# Designing a minibinder against a DUF302 domain

The target was a DUF302 domain-containing protein from a Candidatus Woesearchaeota archaeon, and the sequence may cover just one domain of it.

Target sequence: MKNKDLLLKNVVNITHNEGGWTLTVIKKDGIQNFLIIPHLDTVEALTAKLQPDTNACLVVLNARKNLDVIAERWGELVNYPKLCVIFANPESSTDKRWIIFPHTHDKITERKTLKLGLESLFAMVEEVR

The site combined a largely hydrophobic strand surface, including target L23, F34 and I36, with a helical region running from around H105 to L121. R97, I99 and F101 lay between them.

The starting binder, and first lead, had 76 residues: SLKEKLIEDIEDFVEEDGAEIFELPKLDEDELEKIIKKSKNPEDFFQNFFKFSGDKNSSEIFEQFYPFYRNFYLKN

The two are predicted to dock like this:
């Protein structure tokens, strides 16, 4: 029996640079948008595109400045239930990515320990200096 | 460029089973609260969360959350 990679694959197509998104993954049952910003200064380029039901992922380098921006803007990001953030180091010799869903994460954690928790996740992937 | 490397990395991730990960962690508040209430400790919570999700990508989501939950529960 062949696995789902061959017979049940959900990804139909990937488009680039459409509607202001870096990537859009077209699936049989919906779409997933990606905005890739290696060096994040603010989140306004992302949030200007978001509605409550938007399937979106922000992709940033696993860098200290990016972590600080996400932590600083956390209160805004949690308002988007379908938003996720990927921190990546594509040149890492080990794990290359960690992912967080701010809305879900905020429901199961306390704000007073947010930075400690994010820094623990940040340390799982080699930092991009 | 680093942006091009990020794009390639995400394309590789998504073309595996990675696209399914974006469907799961959007628990409604009532279901999350039920899982918390029936859980006695952090390991029990994560087992119940994993069973609830039912998706094989749930273990990857769990592993991303685990360092945070471990620190949180050990302090409390």
């Amino acid at each position: 029996m062949k696995n789902k990679d061959l017979l049940l694959k959900n990804v139909v197509n990937i488009t680039h640079n459409e509607g202001g998104w870096t990537l859009t993954v077209i699936k049989k049952d919906g779409i997933q948008n990606f905005l890739i910003i290696p060096h994040l200064d603010t989140v306004e380029a992302l949030t200007a595109k978001l509605q409550p039901d938007t399937n979106a992922c922000l992709v940033v380098l696993n860098a200290r400045k990016n972590l600080d921006v996400i932590a600083e803007r956390w209160g805004e990001l949690v308002n988007y239930p379908k938003l996720c953030v990927i921190f990546a180091n594509p040149e890492s010799s080990t794990d290359k990515r960690w992912i967080i869903f701010p809305h879900t994460h905020d429901k199961i954690t306390e704000r007073k320990t947010l930075k400690l928790g994010l820094e623990s996740l940040f340390a799982m992937v080699e930092e991009v200096r | 460029s680093l942006k091009e490397k990020l794009i390639e990395d995400i394309e590789d991730f998504v073309e595996e089973d990675g696209a399914e990960i974006f469907e799961l962690p959007k628990l409604d508040e009532d279901e999350l609260e039920k899982i918390i209430k029936k859980s006695k400790n952090p390991e029990d919570f994560f087992q119940n969360f994993f069973k609830f999700s039912g998706d094989k990508n749930s273990s990857e989501i769990f592993e991303q959350f685990y360092p945070f939950y471990r620190n949180f529960y050990l302090k409390n």

All structures and binding effects here were computed rather than measured, and could be mistaken. Each candidate was made from the current lead and compared with it. Edits always refer to the binder.

## K5->I/F72->Y

K5->I/F72->Y left predicted affinity about the same, and neither edit was kept. In helix 1, isoleucine gave up lysine's salt bridge to target E91 but still touched P90. In helix 4, tyrosine reached target E110, where phenylalanine had no steady partner.

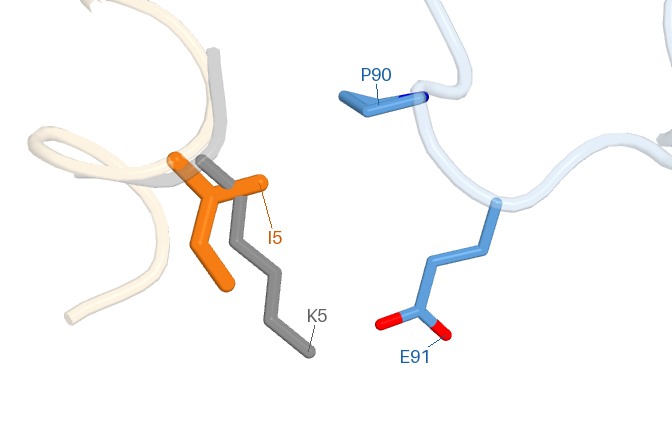
K5->I beside target P90 and E91, with the old side chain gray, the new one orange and target residues blue. The close-ups each come from a single predicted structure, whose polar contacts are dashed; the text counts only contacts that most of the models share.

## K5->I/L6->S

K5->I/L6->S gave a poorer predicted binder, with no reliable pose, and was dropped. Binder L6 had nestled against target I36, P38, L61 and P90. Since K5->I had just been tolerated, the likelier cause was putting a small, polar serine on this hydrophobic patch.

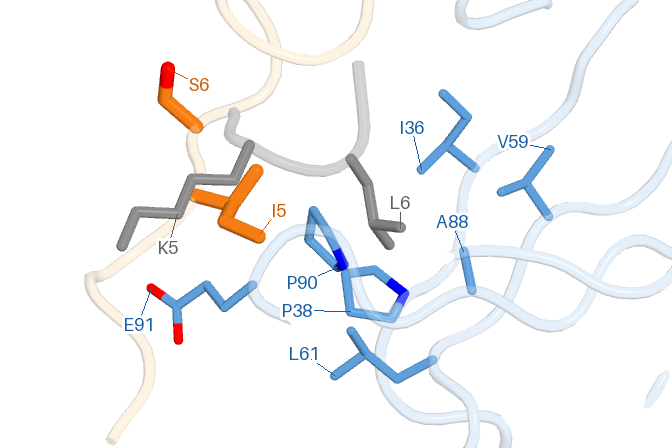
K5->I/L6->S laid onto the earlier pose, near target I36, P38, L61, P90 and E91.

## D9->Y/E29->D/Q64->S

D9->Y/E29->D/Q64->S was predicted to stabilize the complex and became the current lead. In helix 1, tyrosine replaced a salt bridge to target R97 with a hydrogen bond and extended the packing to A88 and K96. In helix 2, aspartate hydrogen-bonded to target H103. In helix 4, serine kept glutamine's bond to the target I99 backbone and added bonds to H105. Any of these could have contributed.

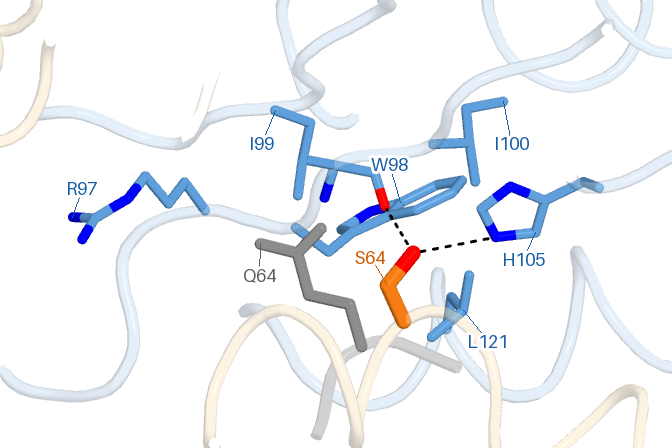
Q64->S with target W98, I99 and H105.

## L24->F/E60->I/F68->I

With L24->F/E60->I/F68->I, predicted affinity was lower, so the lead stood. The loop phenylalanine added contact with target T104, but helix 4 lost ground. I60 could not keep glutamate's salt bridge to target R97, and I68 shifted toward target T104 and I108, leaving T109, G117, L118 and L121, which the ring had covered.

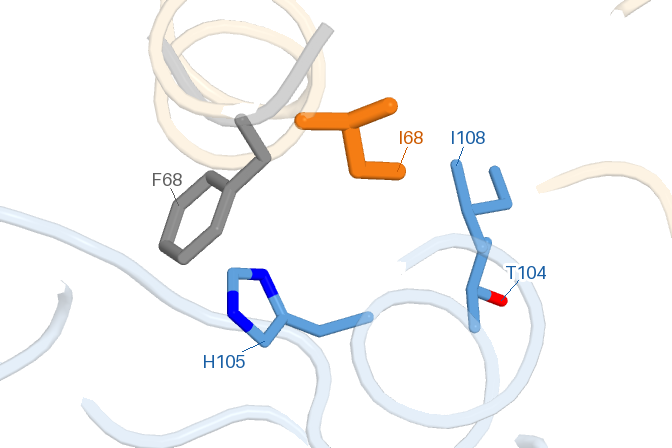
F68->I near target T104, H105 and I108, with the old binder laid onto the new pose.

## E11->D/L24->A/F65->G

E11->D/L24->A/F65->G was much less likely to bind, by the model, and was discarded. Aspartate preserved the hydrogen bond to target H16, and alanine still touched F101. Glycine was the main suspect: it removed the ring lying against target T104, H105 and I108 and may have loosened helix 4. Neighboring binder S64 also lost its bonds to target H105.

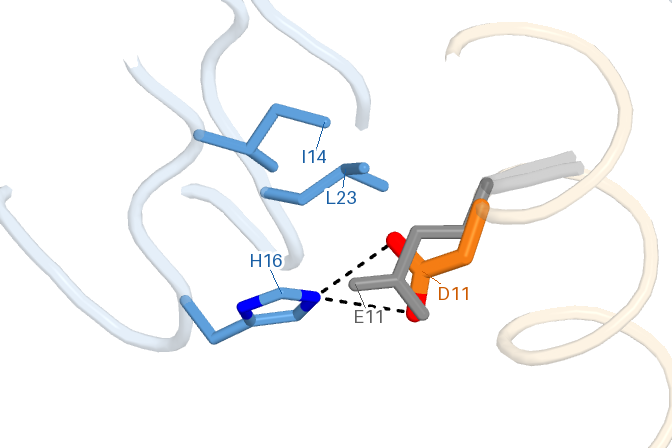
E11->D beside target I14, H16 and L23.

## L2->F/E11->M

L2->F/E11->M was computed to be roughly neutral and was not adopted. Near the start of helix 1, phenylalanine reached beyond target L61 to P38 and V128. Methionine exchanged the hydrogen bond to target H16 for packing against I14, H16 and L23, suggesting that this bond was replaceable.

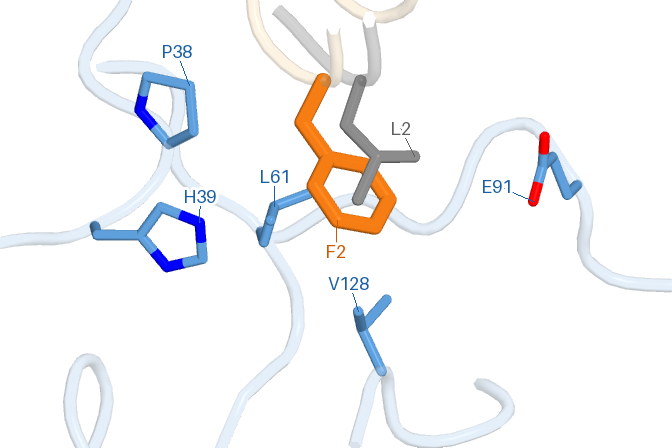
L2->F with target P38, L61 and V128.

## I10->P/P25->R

I10->P/P25->R was predicted to destabilize the complex and was set aside. Binder I10 had rested on target L23, F34, I36 and V59. Proline only grazed that surface and, lacking an amide hydrogen, probably disturbed helix 1. The loop arginine's new hydrogen bond to the target P81 backbone apparently could not compensate.

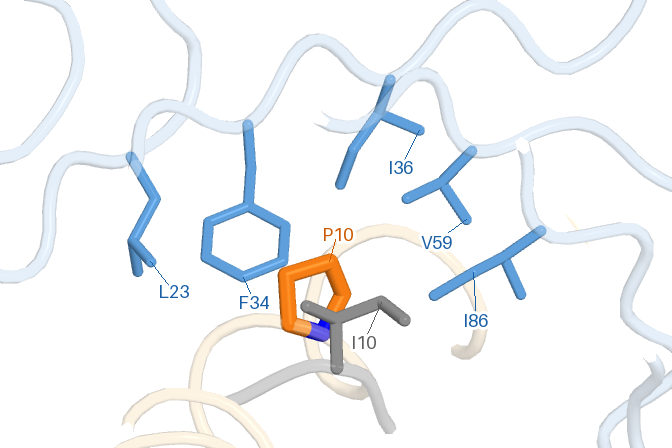
I10->P over target L23, F34, I36 and V59.

## L2->I/E11->Q/F65->E

L2->I/E11->Q/F65->E was computed to be unfavorable, leaving the lead in place. The helix 1 edits retained their contacts with target L61 and H16. The pose shifted, however, and binder E65 paired with target R97 while binder E60 lost that salt bridge. Losing the ring against target T104, H105 and I108 was the probable cost.

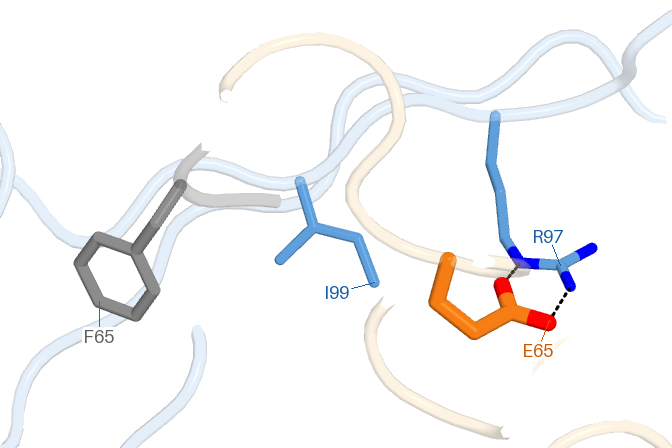
F65->E near target R97 and I99, with the old binder laid onto the new pose.

## L6->F/L24->E/F65->D

L6->F/L24->E/F65->D made a far poorer predicted binder and was rejected. No dependable pose emerged, so contacts could not explain the result. Phenylalanine may have crowded leucine's niche by target I36, P38 and L61, while acids replaced hydrophobic side chains facing target F101 and I108.

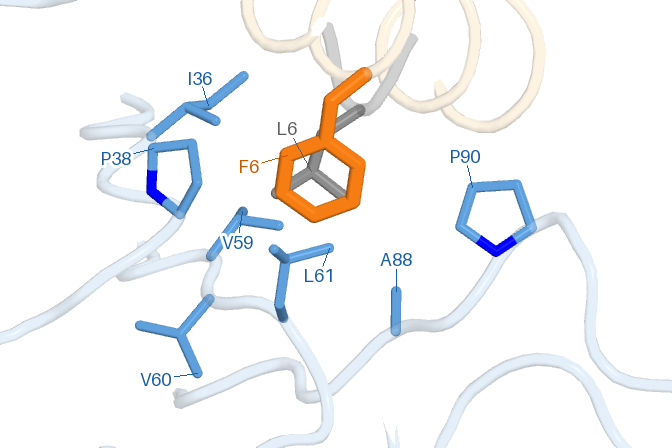
L6->F among target I36, P38, V59, L61 and P90.

## I7->V/S64->Q

For I7->V/S64->Q, predicted affinity fell, and the lead was retained. Valine in helix 1 still touched target I36, trading T22 for L23. Restoring glutamine removed serine's hydrogen bonds to target H105 and the I99 backbone. This supported a role for serine in the earlier gain, although valine's effect was not separated.

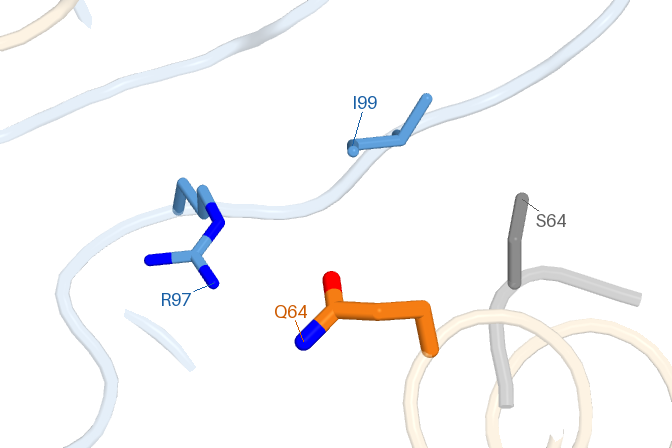
S64->Q near target R97 and I99, with the old binder laid onto the new pose.

## K5->R/F13->M/E33->T

K5->R/F13->M/E33->T was about as likely to bind as the current lead, by the model, and was not kept. Arginine maintained the salt bridge to target E91, and methionine lay against R97 as phenylalanine had. Neither side chain at position 33 in helix 2 steadily touched the target.

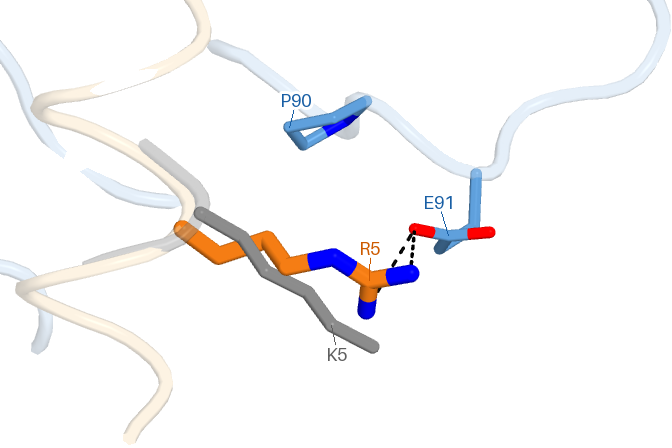
K5->R beside target P90 and E91.

## V14->I/F72->Y

V14->I/F72->Y had little predicted effect on the complex, so the lead stayed. In helix 1, isoleucine met the same hydrophobic partners as valine, target V25 and F34. Tyrosine only brushed target I108.

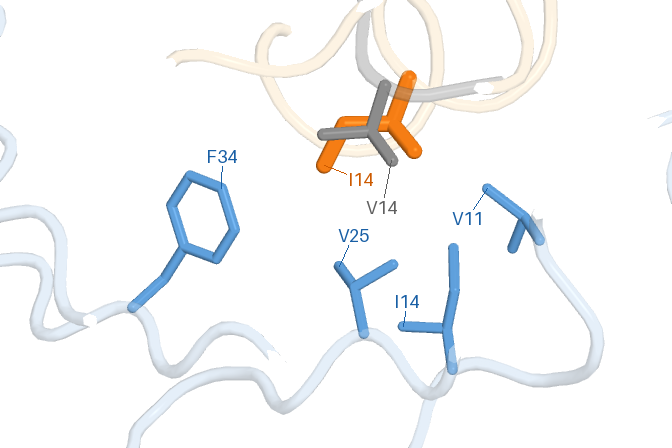
V14->I with target V11, I14, V25 and F34.

## V14->K/F68->V

V14->K/F68->V was predicted to destabilize the complex greatly and was abandoned. The model found no trustworthy pose. Plausibly both ends of the interface suffered: lysine brought charge to target V25 and F34, and valine was too short to span target H105 to L121.

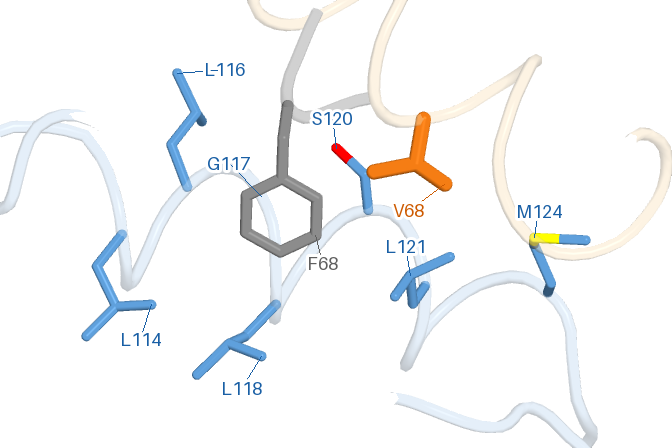
F68->V laid onto the earlier pose, near target G117, L118 and L121.

## K5->I/F65->Y/F68->T

K5->I/F65->Y/F68->T lowered predicted affinity and was not carried forward. Isoleucine again gave up the bridge to target E91. Tyrosine preserved the ring's packing and hydrogen-bonded to the target F101 backbone. Threonine, however, lost target G117, L118 and L121, and binder S64 lost its bonds to target H105. As in earlier candidates, shrinking residue 68 looked costly.

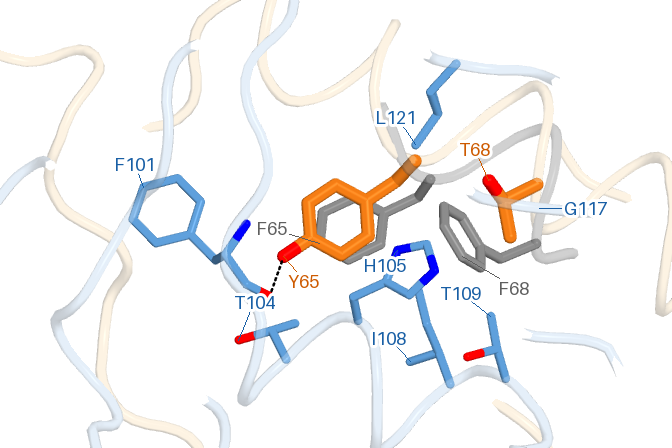
F68->T and F65->Y with target F101, H105, T109, G117 and L121.

## F13->Q/F72->Y/K75->H

F13->Q/F72->Y/K75->H gave a better predicted binder, which became the current lead. Glutamine in helix 1 hydrogen-bonded to target R97, where phenylalanine had only packed. At the end of helix 4, tyrosine and histidine made just glancing contact with target I108 and T113. F72->Y had appeared in neutral candidates before, making glutamine a plausible but unproven source of the gain.

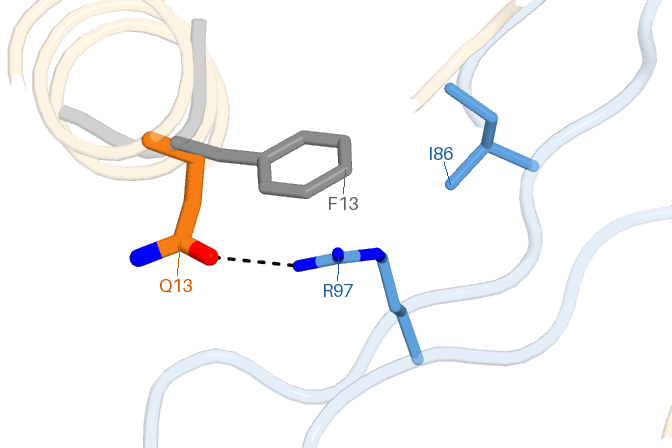
F13->Q beside target I86 and R97.

## F22->D/F65->Y

F22->D/F65->Y was computed to be favorable and took over as the current lead. The loop phenylalanine had lain against target F34, I86, R97 and I99. Aspartate instead formed a salt bridge and a backbone hydrogen bond with target K27, while binder I21 took up contact with target I86. Tyrosine hydrogen-bonded to target T104 and added packing against F101 and I108, this time with binder F68 intact. The two contributions could not be separated.

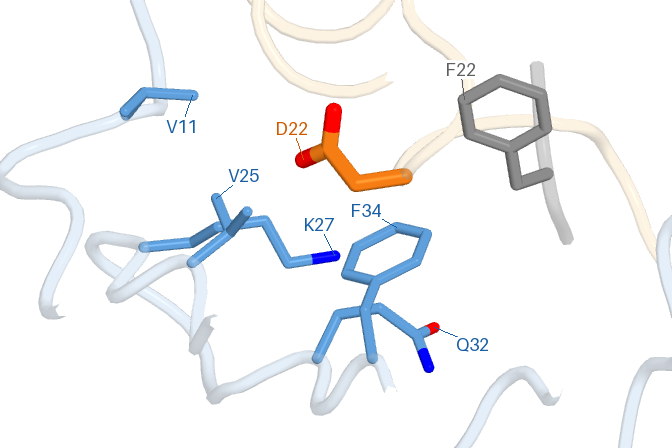
F22->D near target V25, K27, Q32 and F34, with the old binder laid onto the new pose.

## The resulting design

The best design carried D9->Y/F13->Q/F22->D/E29->D/Q64->S/F65->Y/F72->Y/K75->H. Its predicted affinity was far higher than the starting binder's, and its interface was modelled with confidence.

Final sequence: SLKEKLIEYIEDQVEEDGAEIDELPKLDDDELEKIIKKSKNPEDFFQNFFKFSGDKNSSEIFESYYPFYRNYYLHN

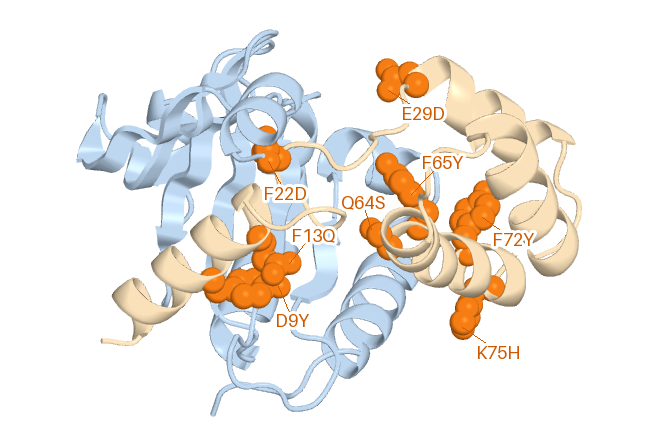
The whole final complex, with the target pale blue, the binder pale orange and side chains that differ from the start as orange spheres.

## What this target wants from a binder

The predictions favored two hydrophobic anchors, though every inference came from combined edits. In helix 1, binder L6, I10 and a valine or isoleucine at 14 covered the surface around target V25, F34, I36 and L61. In helix 4, an aromatic ring at 65 lay against target T104 and H105, while F68 reached G117, L118 and L121.

Around these anchors, the better predicted binders had well-placed polar groups: binder Y9, Q13 and E60 at target R97, binder S64 at target I99 and H105, binder D29 at target H103, and binder D22 at target K27. Binder positions 2, 5, 11 and 72 appeared more tolerant.

The predictions argued against serine or phenylalanine at binder position 6, proline at 10, lysine at 14, a return to glutamine at 64, glycine or an acid at 65, and smaller side chains at 68.